Student: A lone arginine stands out among the methionines and other nonpolar residues of this site on methionine synthase from Clostridium magnum. What does such a surface want from a 79-residue minibinder?

The target sequence is: MLIAARAMSAGMKVLEPILAQTGVKPVGKAVIGTVKGDLHDIGKNLAKMMMKGVGIEVVDLGVDVSETKFLQKAEEIGADIVCLSALLTTTMPAICDTINSFKEAGLKDKYIFMIGGAPVSSDYAKKVDADYYTPDAGTAAEVAKEALLKKAQ

The starting binder is: SESRYELARALVIFIEALAERIVELARSGEPLDAERLFRRAARDSDAERRMSRRTLRRVRRRILRNRGILEEAYREDAQ

The predicted pose of the binder on its target:
Amino acid sequence: MLIAARAMSAGMKVLEPILAQTGVKPVGKAVIGTVKGDLHDIGKNLAKMMMKGVGIEVVDLGVDVSETKFLQKAEEIGADIVCLSALLTTTMPAICDTINSFKEAGLKDKYIFMIGGAPVSSDYAKKVDADYYTPDAGTAAEVAKEALLKKAQ
Amino acid sequence: SESRYELARALVIFIEALAERIVELARSGEPLDAERLFRRAARDSDAERRMSRRTLRRVRRRILRNRGILEEAYREDAQ
């Protein structure tokens, strides 16, 4: 799939607008990004599309996203969910660093933390105190929607 | 009617087929024809089973109107 990355990005850019919601309030808000030091975005962008499909407003921070940027943007938009992606074992520690920056600011319990990417696991989610690990874009969307519906009760 | 989740899933499957076809065309040196590209991706993704006719017309229209974005990826993959 690496050789299709540019074609995948182009296809998503052309067709993502079909999912646009007009005049409908979102079920919740999310920030999504690939962590510092990591430039992989295909899985992140698929998760974004699927989350939009379940009615979540998603702000995409891009790739190589610092801990500070995750925190600042989550606070700025009033996010419910912070989604962290890493595709390299060498960048997985940035997931931990990002969640720890929220803990140090006293904001850990304000947000739902979801993590994903090929090297990420449910065991790693427990290690870094993330709320959810999701193995694919569809699962990410379903879990995020369920978490938001619980929160609204 | 389609749920938004089913639509998002169908679009991802279609986009995967579209991207694979663009790469195939780039590697073979065949020209990118946006109409043929749409029809091939629709066939390979079984789009008529997953999307309404109205949605398929919207997909086709966006591909034709935004062919430049697809052509750019085609040119980059041809190298």

Tutor: That arginine is the target's R6, at one end of a largely helical site that the binder covers with its helices 1 and 3. Every structure here is computed, and every effect comes from comparing modelled interfaces rather than from measurement. Each candidate is made from the best design so far, the template, and judged against it.

Student: What happens with R to K at position 9, in the binder's helix 1?

Tutor: Predicted affinity rises, and this candidate becomes the template. Both side chains rest against the target's M50, and both are positively charged. Lysine's slimmer tip may fit there more easily, but the unchanged contact doesn't explain the gain.

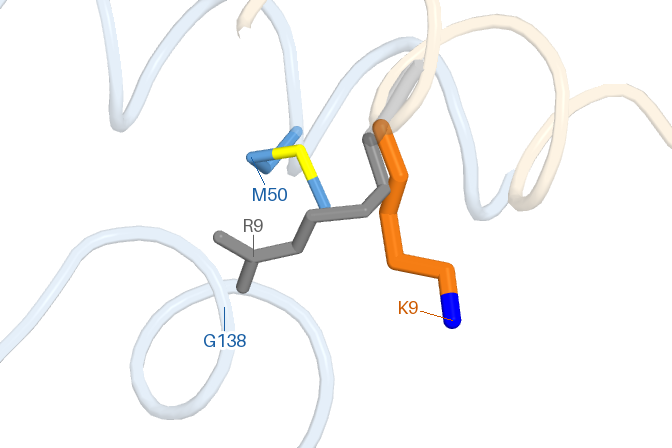
R to K at binder position 9, with the old side chain in gray, the new one in orange and the target's M50 and G138 in blue. Each close-up shows one of several predicted models, with close polar atoms joined by dashes; a bond that most other predictions lack is treated as absent in the text.

Student: And E to D at position 16, further along that helix?

Tutor: Predicted affinity is about the same, so the template keeps E16. Glutamate lies against the target's I3 and M8, while aspartate, one carbon shorter, only grazes M8. That suggests these contacts contribute little.

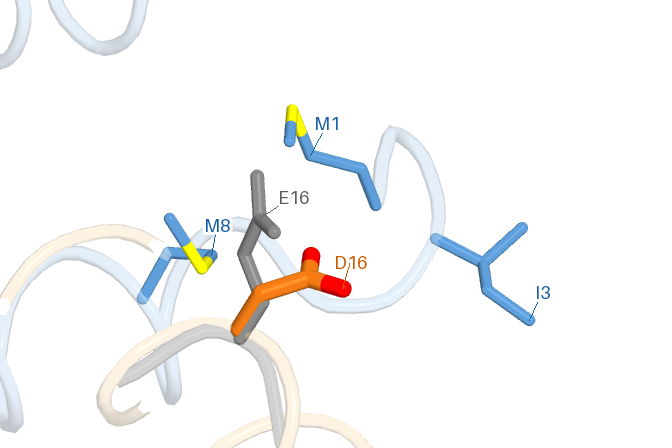
E to D at binder position 16, with the target's M1, I3 and M8.

Student: What about L to W at position 7, also in helix 1?

Tutor: It is predicted to impair binding, and L7 stays. Leucine meets the target's L19, and tryptophan reaches I18 as well. Its neighbours rearrange, though: the binder's A8 loses the target's L19, and the binder's L11 trades the target's I18 for L15. The bulky ring seems to disturb packing that already fits.

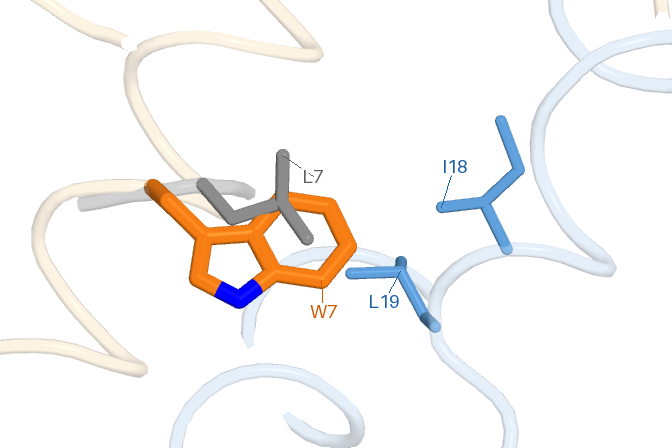
L to W at binder position 7, with the target's I18 and L19.

Student: How does V to A at position 12 fare?

Tutor: Predicted affinity falls, so the mutation is dropped. From helix 1, valine presses on the target's L46, whereas alanine only brushes L46, M49 and M50. A hydrogen bond from the binder's R4 to the target's Q21 also goes. A single methyl group probably leaves this hydrophobic patch underfilled.

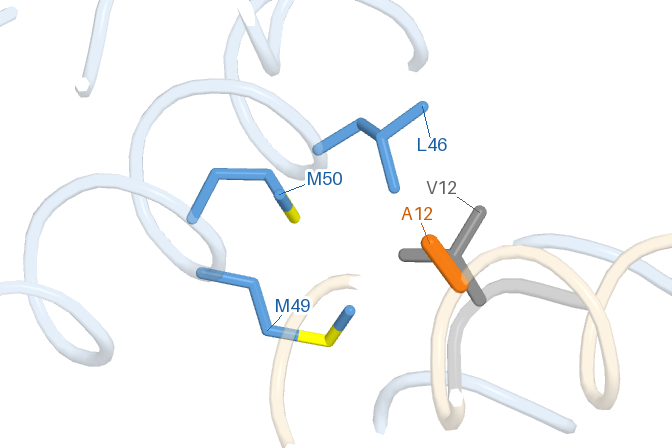
V to A at binder position 12, with the target's L46, M49 and M50.

Student: Suppose the mutation is I to E at position 15, midway along helix 1.

Tutor: That gives a predicted loss, and I15 is retained. Isoleucine nestles among the target's M8, G11, M12, L15 and M49. Glutamate loses M49, keeps the others and adds a hydrogen bond to the backbone of M12. That bond likely cannot repay the cost of taking a charged group out of water and into nonpolar surroundings.

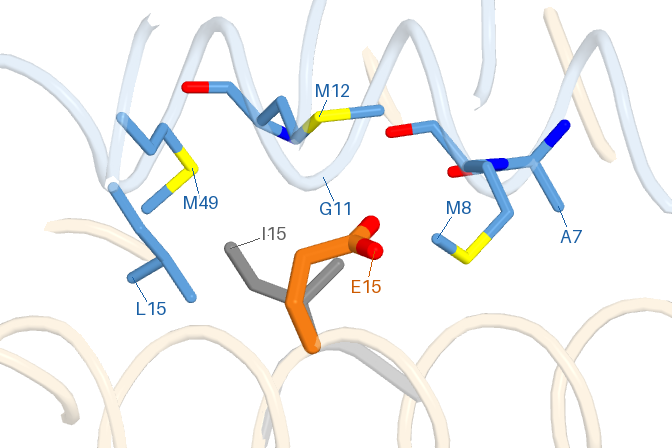
I to E at binder position 15, with target residues including M8, G11, M12, L15 and M49.

Student: One candidate combines A to L at position 19, V to M at position 23 and I to N at position 69. What follows?

Tutor: Predicted affinity falls, and none is kept. In helix 1, position 19 moves from the target's A7 and M8 to M8, M12 and L46, and position 23 from A4 to M8. In helix 3, asparagine gives up isoleucine's hold on the target's A10, K13 and V14. The whole binder shifts, and its R4 loses hydrogen bonds to the target's L19 and Q21. The larger side chains may push it out of place, but no single mutation can be blamed.

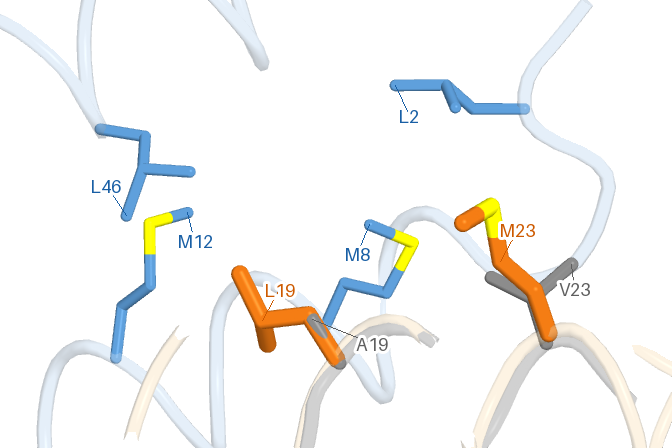
A to L at position 19 and V to M at position 23, with the old binder laid onto the new pose beside the target's L2, M8, M12 and L46.

Student: What does L to K at position 70 do in helix 3?

Tutor: It brings a predicted loss, so L70 remains. Leucine covers the target's A10 and V14, but lysine finds no lasting partner, plausibly because its charge prefers water. Other helix 3 contacts go too, including a salt bridge from the binder's D77 to the target's R6, and new ones at the binder's V23 and E72 evidently don't compensate.

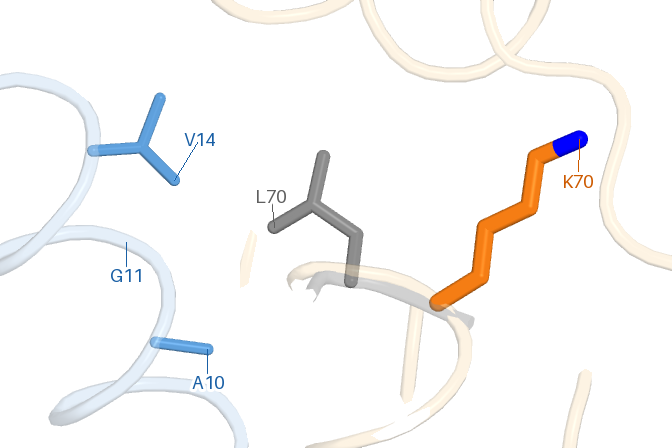
L to K at binder position 70, with the target's A10, G11 and V14.

Student: How about R to L at position 4, E to K at position 16 and T to S at position 55 together?

Tutor: They are predicted to improve binding, and all three enter the template. Near the start of helix 1, arginine hydrogen-bonds to the target's Q21 and the backbone of L19 and K52. Leucine gives up those bonds and lies against L19, Q21 and G53. The binder's K16 keeps the target's M8 but not I3, and position 55, in helix 3, has no stable contact either way. Nonpolar packing at position 4 is a plausible source of the gain, but the mutations aren't separated.

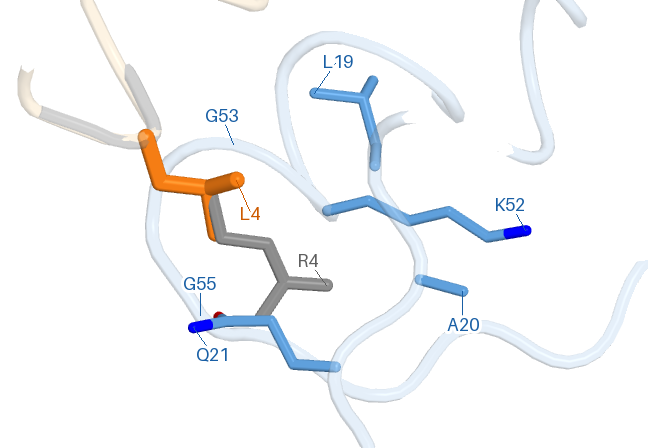
R to L at binder position 4, with target residues including L19, Q21, K52 and G53.

Student: What comes of R to A at position 27, at the far end of helix 1?

Tutor: Predicted affinity holds steady, and the template is unchanged. Arginine only skims the target's I3, and alanine makes no regular contact, so there seems to be little to lose.

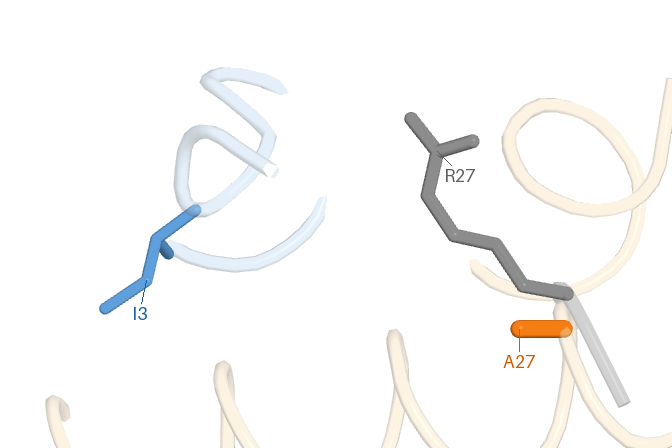
R to A at binder position 27, with the target's I3.

Student: And I to Q at position 69, in helix 3?

Tutor: There is no clear predicted change, so I69 stays. Isoleucine spans the target's A10, K13 and V14, while glutamine touches just V14. The position apparently tolerates a polar side chain with a smaller footprint.

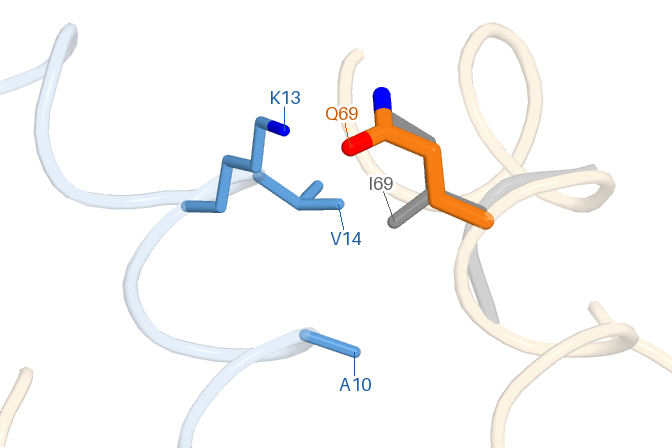
I to Q at binder position 69, with the target's A10, K13 and V14.

Student: Back in helix 1, what about F to N at position 14?

Tutor: Predicted affinity falls sharply, and the template keeps F14. The ring sits against the target's L15, a contact that small, polar asparagine doesn't maintain. The binder's Y5, L11 and K16 also lose the target's G53, M49 and M8, respectively. Such scattered effects suggest that phenylalanine helps seat the whole helix.

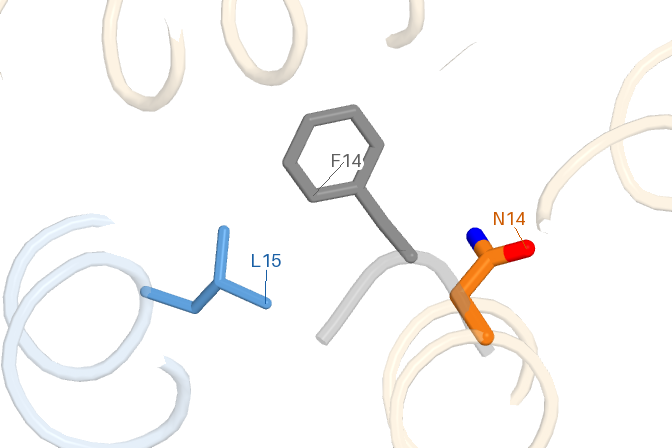
F to N at binder position 14, with the target's L15.

Student: Take L to R at position 4, K to A at position 9 and R to M at position 58. How does that candidate compare?

Tutor: It shows a predicted loss and is set aside. The restored R4 regains hydrogen bonds to the backbone of the target's L19 and K52, but lacks leucine's contact with Q21. Alanine scarcely reaches the target's M50, where lysine rests, and position 58 in helix 3 meets the target's I18 with either side chain. This fits a preference for L4 and K9 in the binder without isolating either.

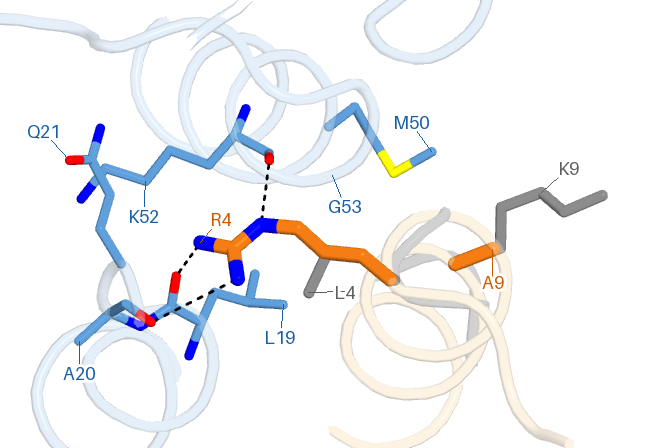
L to R at binder position 4 and K to A at position 9, with target residues including L19, Q21, M50 and K52.

Student: What is the effect of E to I at position 76, late in helix 3?

Tutor: Predicted binding is much the same, and E76 stays. Isoleucine still leans on the target's R6 but cannot form glutamate's salt bridge. Exposed ion pairs often add little, and the binder's D77 offers R6 another partner, which may explain the tolerance.

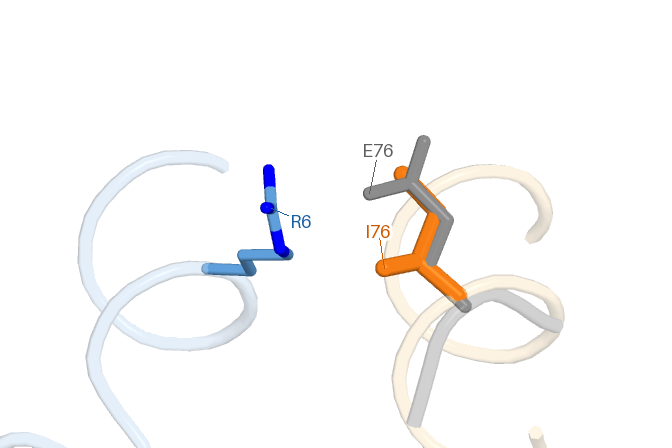
E to I at binder position 76, with the target's R6.

Student: And V to F at position 23, in helix 1?

Tutor: Neither a gain nor a loss is predicted, so the template stands. Phenylalanine keeps valine's contact with the target's A4 and adds I3, while the binder's Y5 stops packing against the target's G53. This edge seems to have room for a ring without rewarding it.

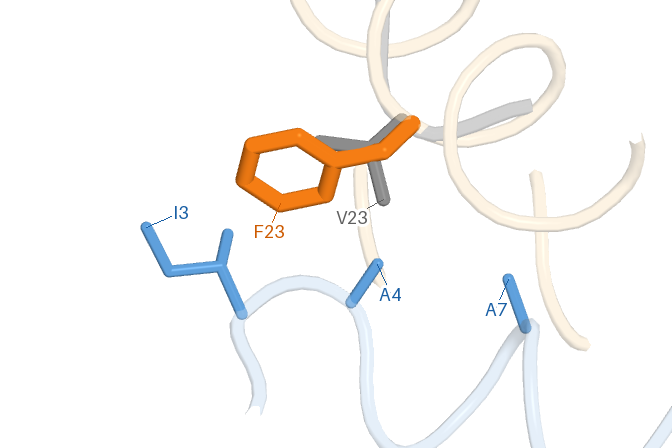
V to F at binder position 23, with the target's I3, A4 and A7.

Student: What happens with L to A at position 7, N to G at position 66 and D to S at position 77?

Tutor: The predicted loss is large, and none carries forward. Alanine in helix 1 and glycine in helix 3 hardly reach the target's L19 and V14, which their predecessors cover. Serine exchanges the salt bridge to the target's R6 for a faint touch on I3. The binder's L4, L11 and A73 also lose contacts, although L11 picks up the target's L15. Trimming three separate spots probably loosens the interface, but each one's share is unknown.

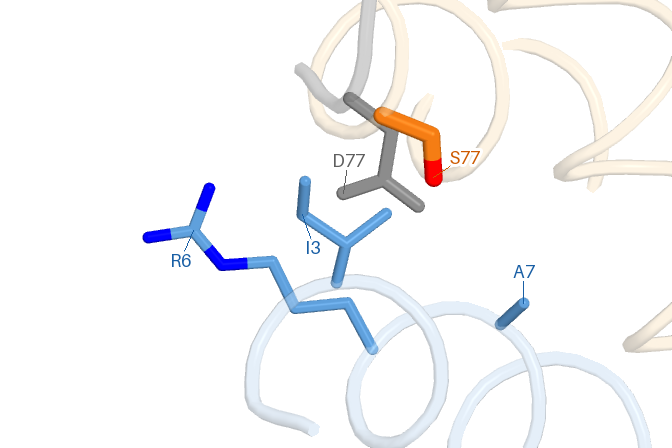
D to S at binder position 77, with the target's I3, R6 and A7.

Student: How does I to Y at position 63, in helix 3, turn out?

Tutor: It is predicted to impair binding, so I63 remains. Both side chains only graze the target's V14 and L15. With tyrosine, however, the binder's L70 loses the target's V14, while the binder's L11 gains L15. The ring may crowd its neighbours and alter how the helices sit.

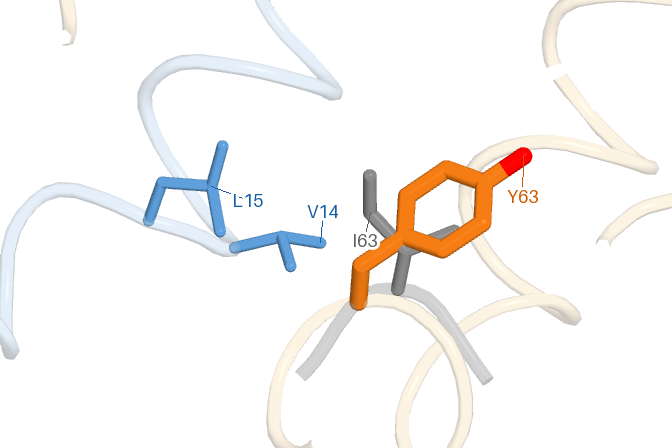
I to Y at binder position 63, with the target's V14 and L15.

Student: What about I to T at position 69?

Tutor: Predicted affinity stays level, and the template is left alone. Threonine holds the target's A10 and V14 and lets go of K13. Like glutamine, it suggests that this position needn't be strictly hydrophobic. The loss with asparagine involves two other mutations, so it doesn't contradict that.

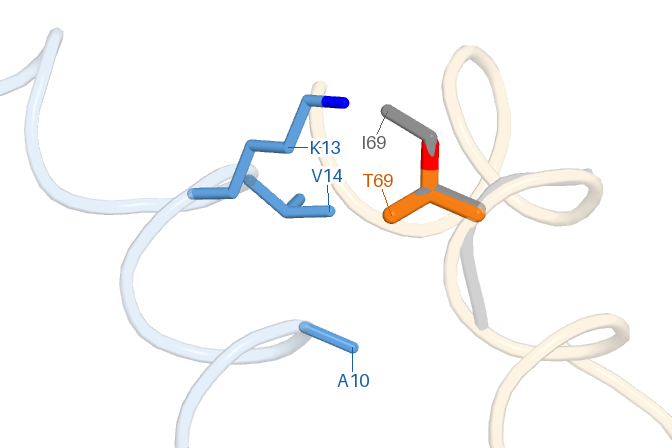
I to T at binder position 69, with the target's A10, K13 and V14.

Student: And I to E at position 15, I to W at position 22 and A to D at position 73 together?

Tutor: Predicted affinity falls steeply, and the candidate is discarded. In the template, I15 sits among the target's methionines, I22 meets its A7, and A73 in helix 3 meets its R6. The altered binder can't be placed reliably, so its contacts are unknown. Glutamate at position 15 gives a predicted loss alone in an earlier template and probably contributes here.

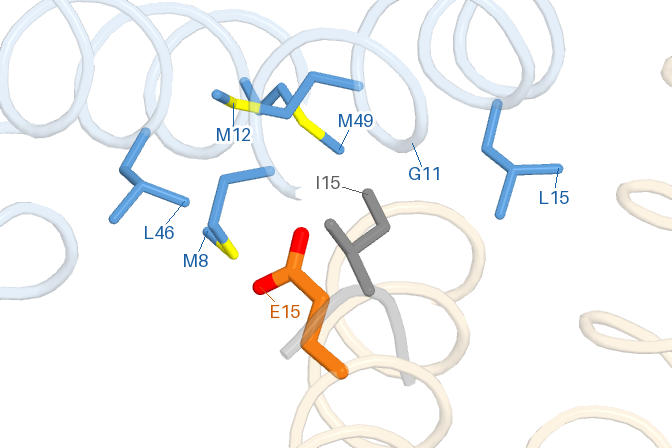
I to E at binder position 15, with the variant laid onto the template's pose beside target residues including M8, M12, L15 and M49.

Student: Which design comes out best overall?

Tutor: It is the template carrying R to L at position 4, R to K at position 9, E to K at position 16 and T to S at position 55. Its predicted gain over the start is large, and its interface is modelled with confidence.

Its sequence is: SESLYELAKALVIFIKALAERIVELARSGEPLDAERLFRRAARDSDAERRMSRRSLRRVRRRILRNRGILEEAYREDAQ

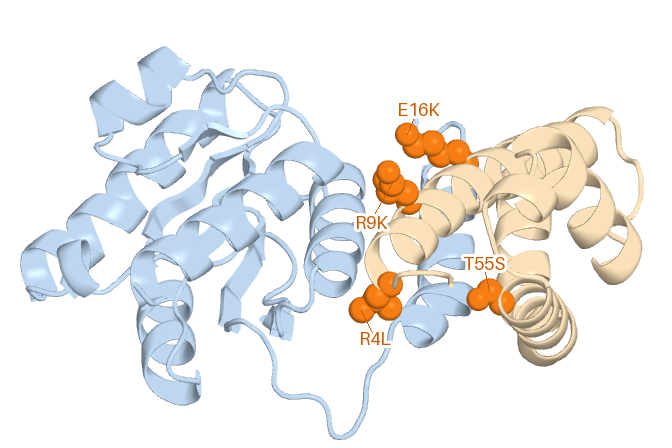
The whole final complex, with the target in pale blue, the binder in pale orange and the side chains that differ from the start as orange spheres.

Student: So what does this target want from a binder?

Tutor: The predictions favor a closely fitted hydrophobic face on helix 1: L7 against the target's L19, V12 against its L46, F14 against its L15, and I15 among its M8, M12 and M49. On helix 3, they favor nonpolar L70 over the target's A10 and V14. Lysine is preferred to arginine at binder position 9, beside the target's M50. The binder's L4 also looks useful, as do its N66 and D77, though that evidence comes only from combined mutations. Binder positions 16, 23, 27, 69 and 76 tolerate the single substitutions tried.

The predictions argue against a charge at binder position 15 or 70, a smaller side chain at 12, a small polar one at 14, and a bulky ring at 7 or 63. Here an extra contact or hydrogen bond seems to matter less than keeping the nonpolar side chains well seated.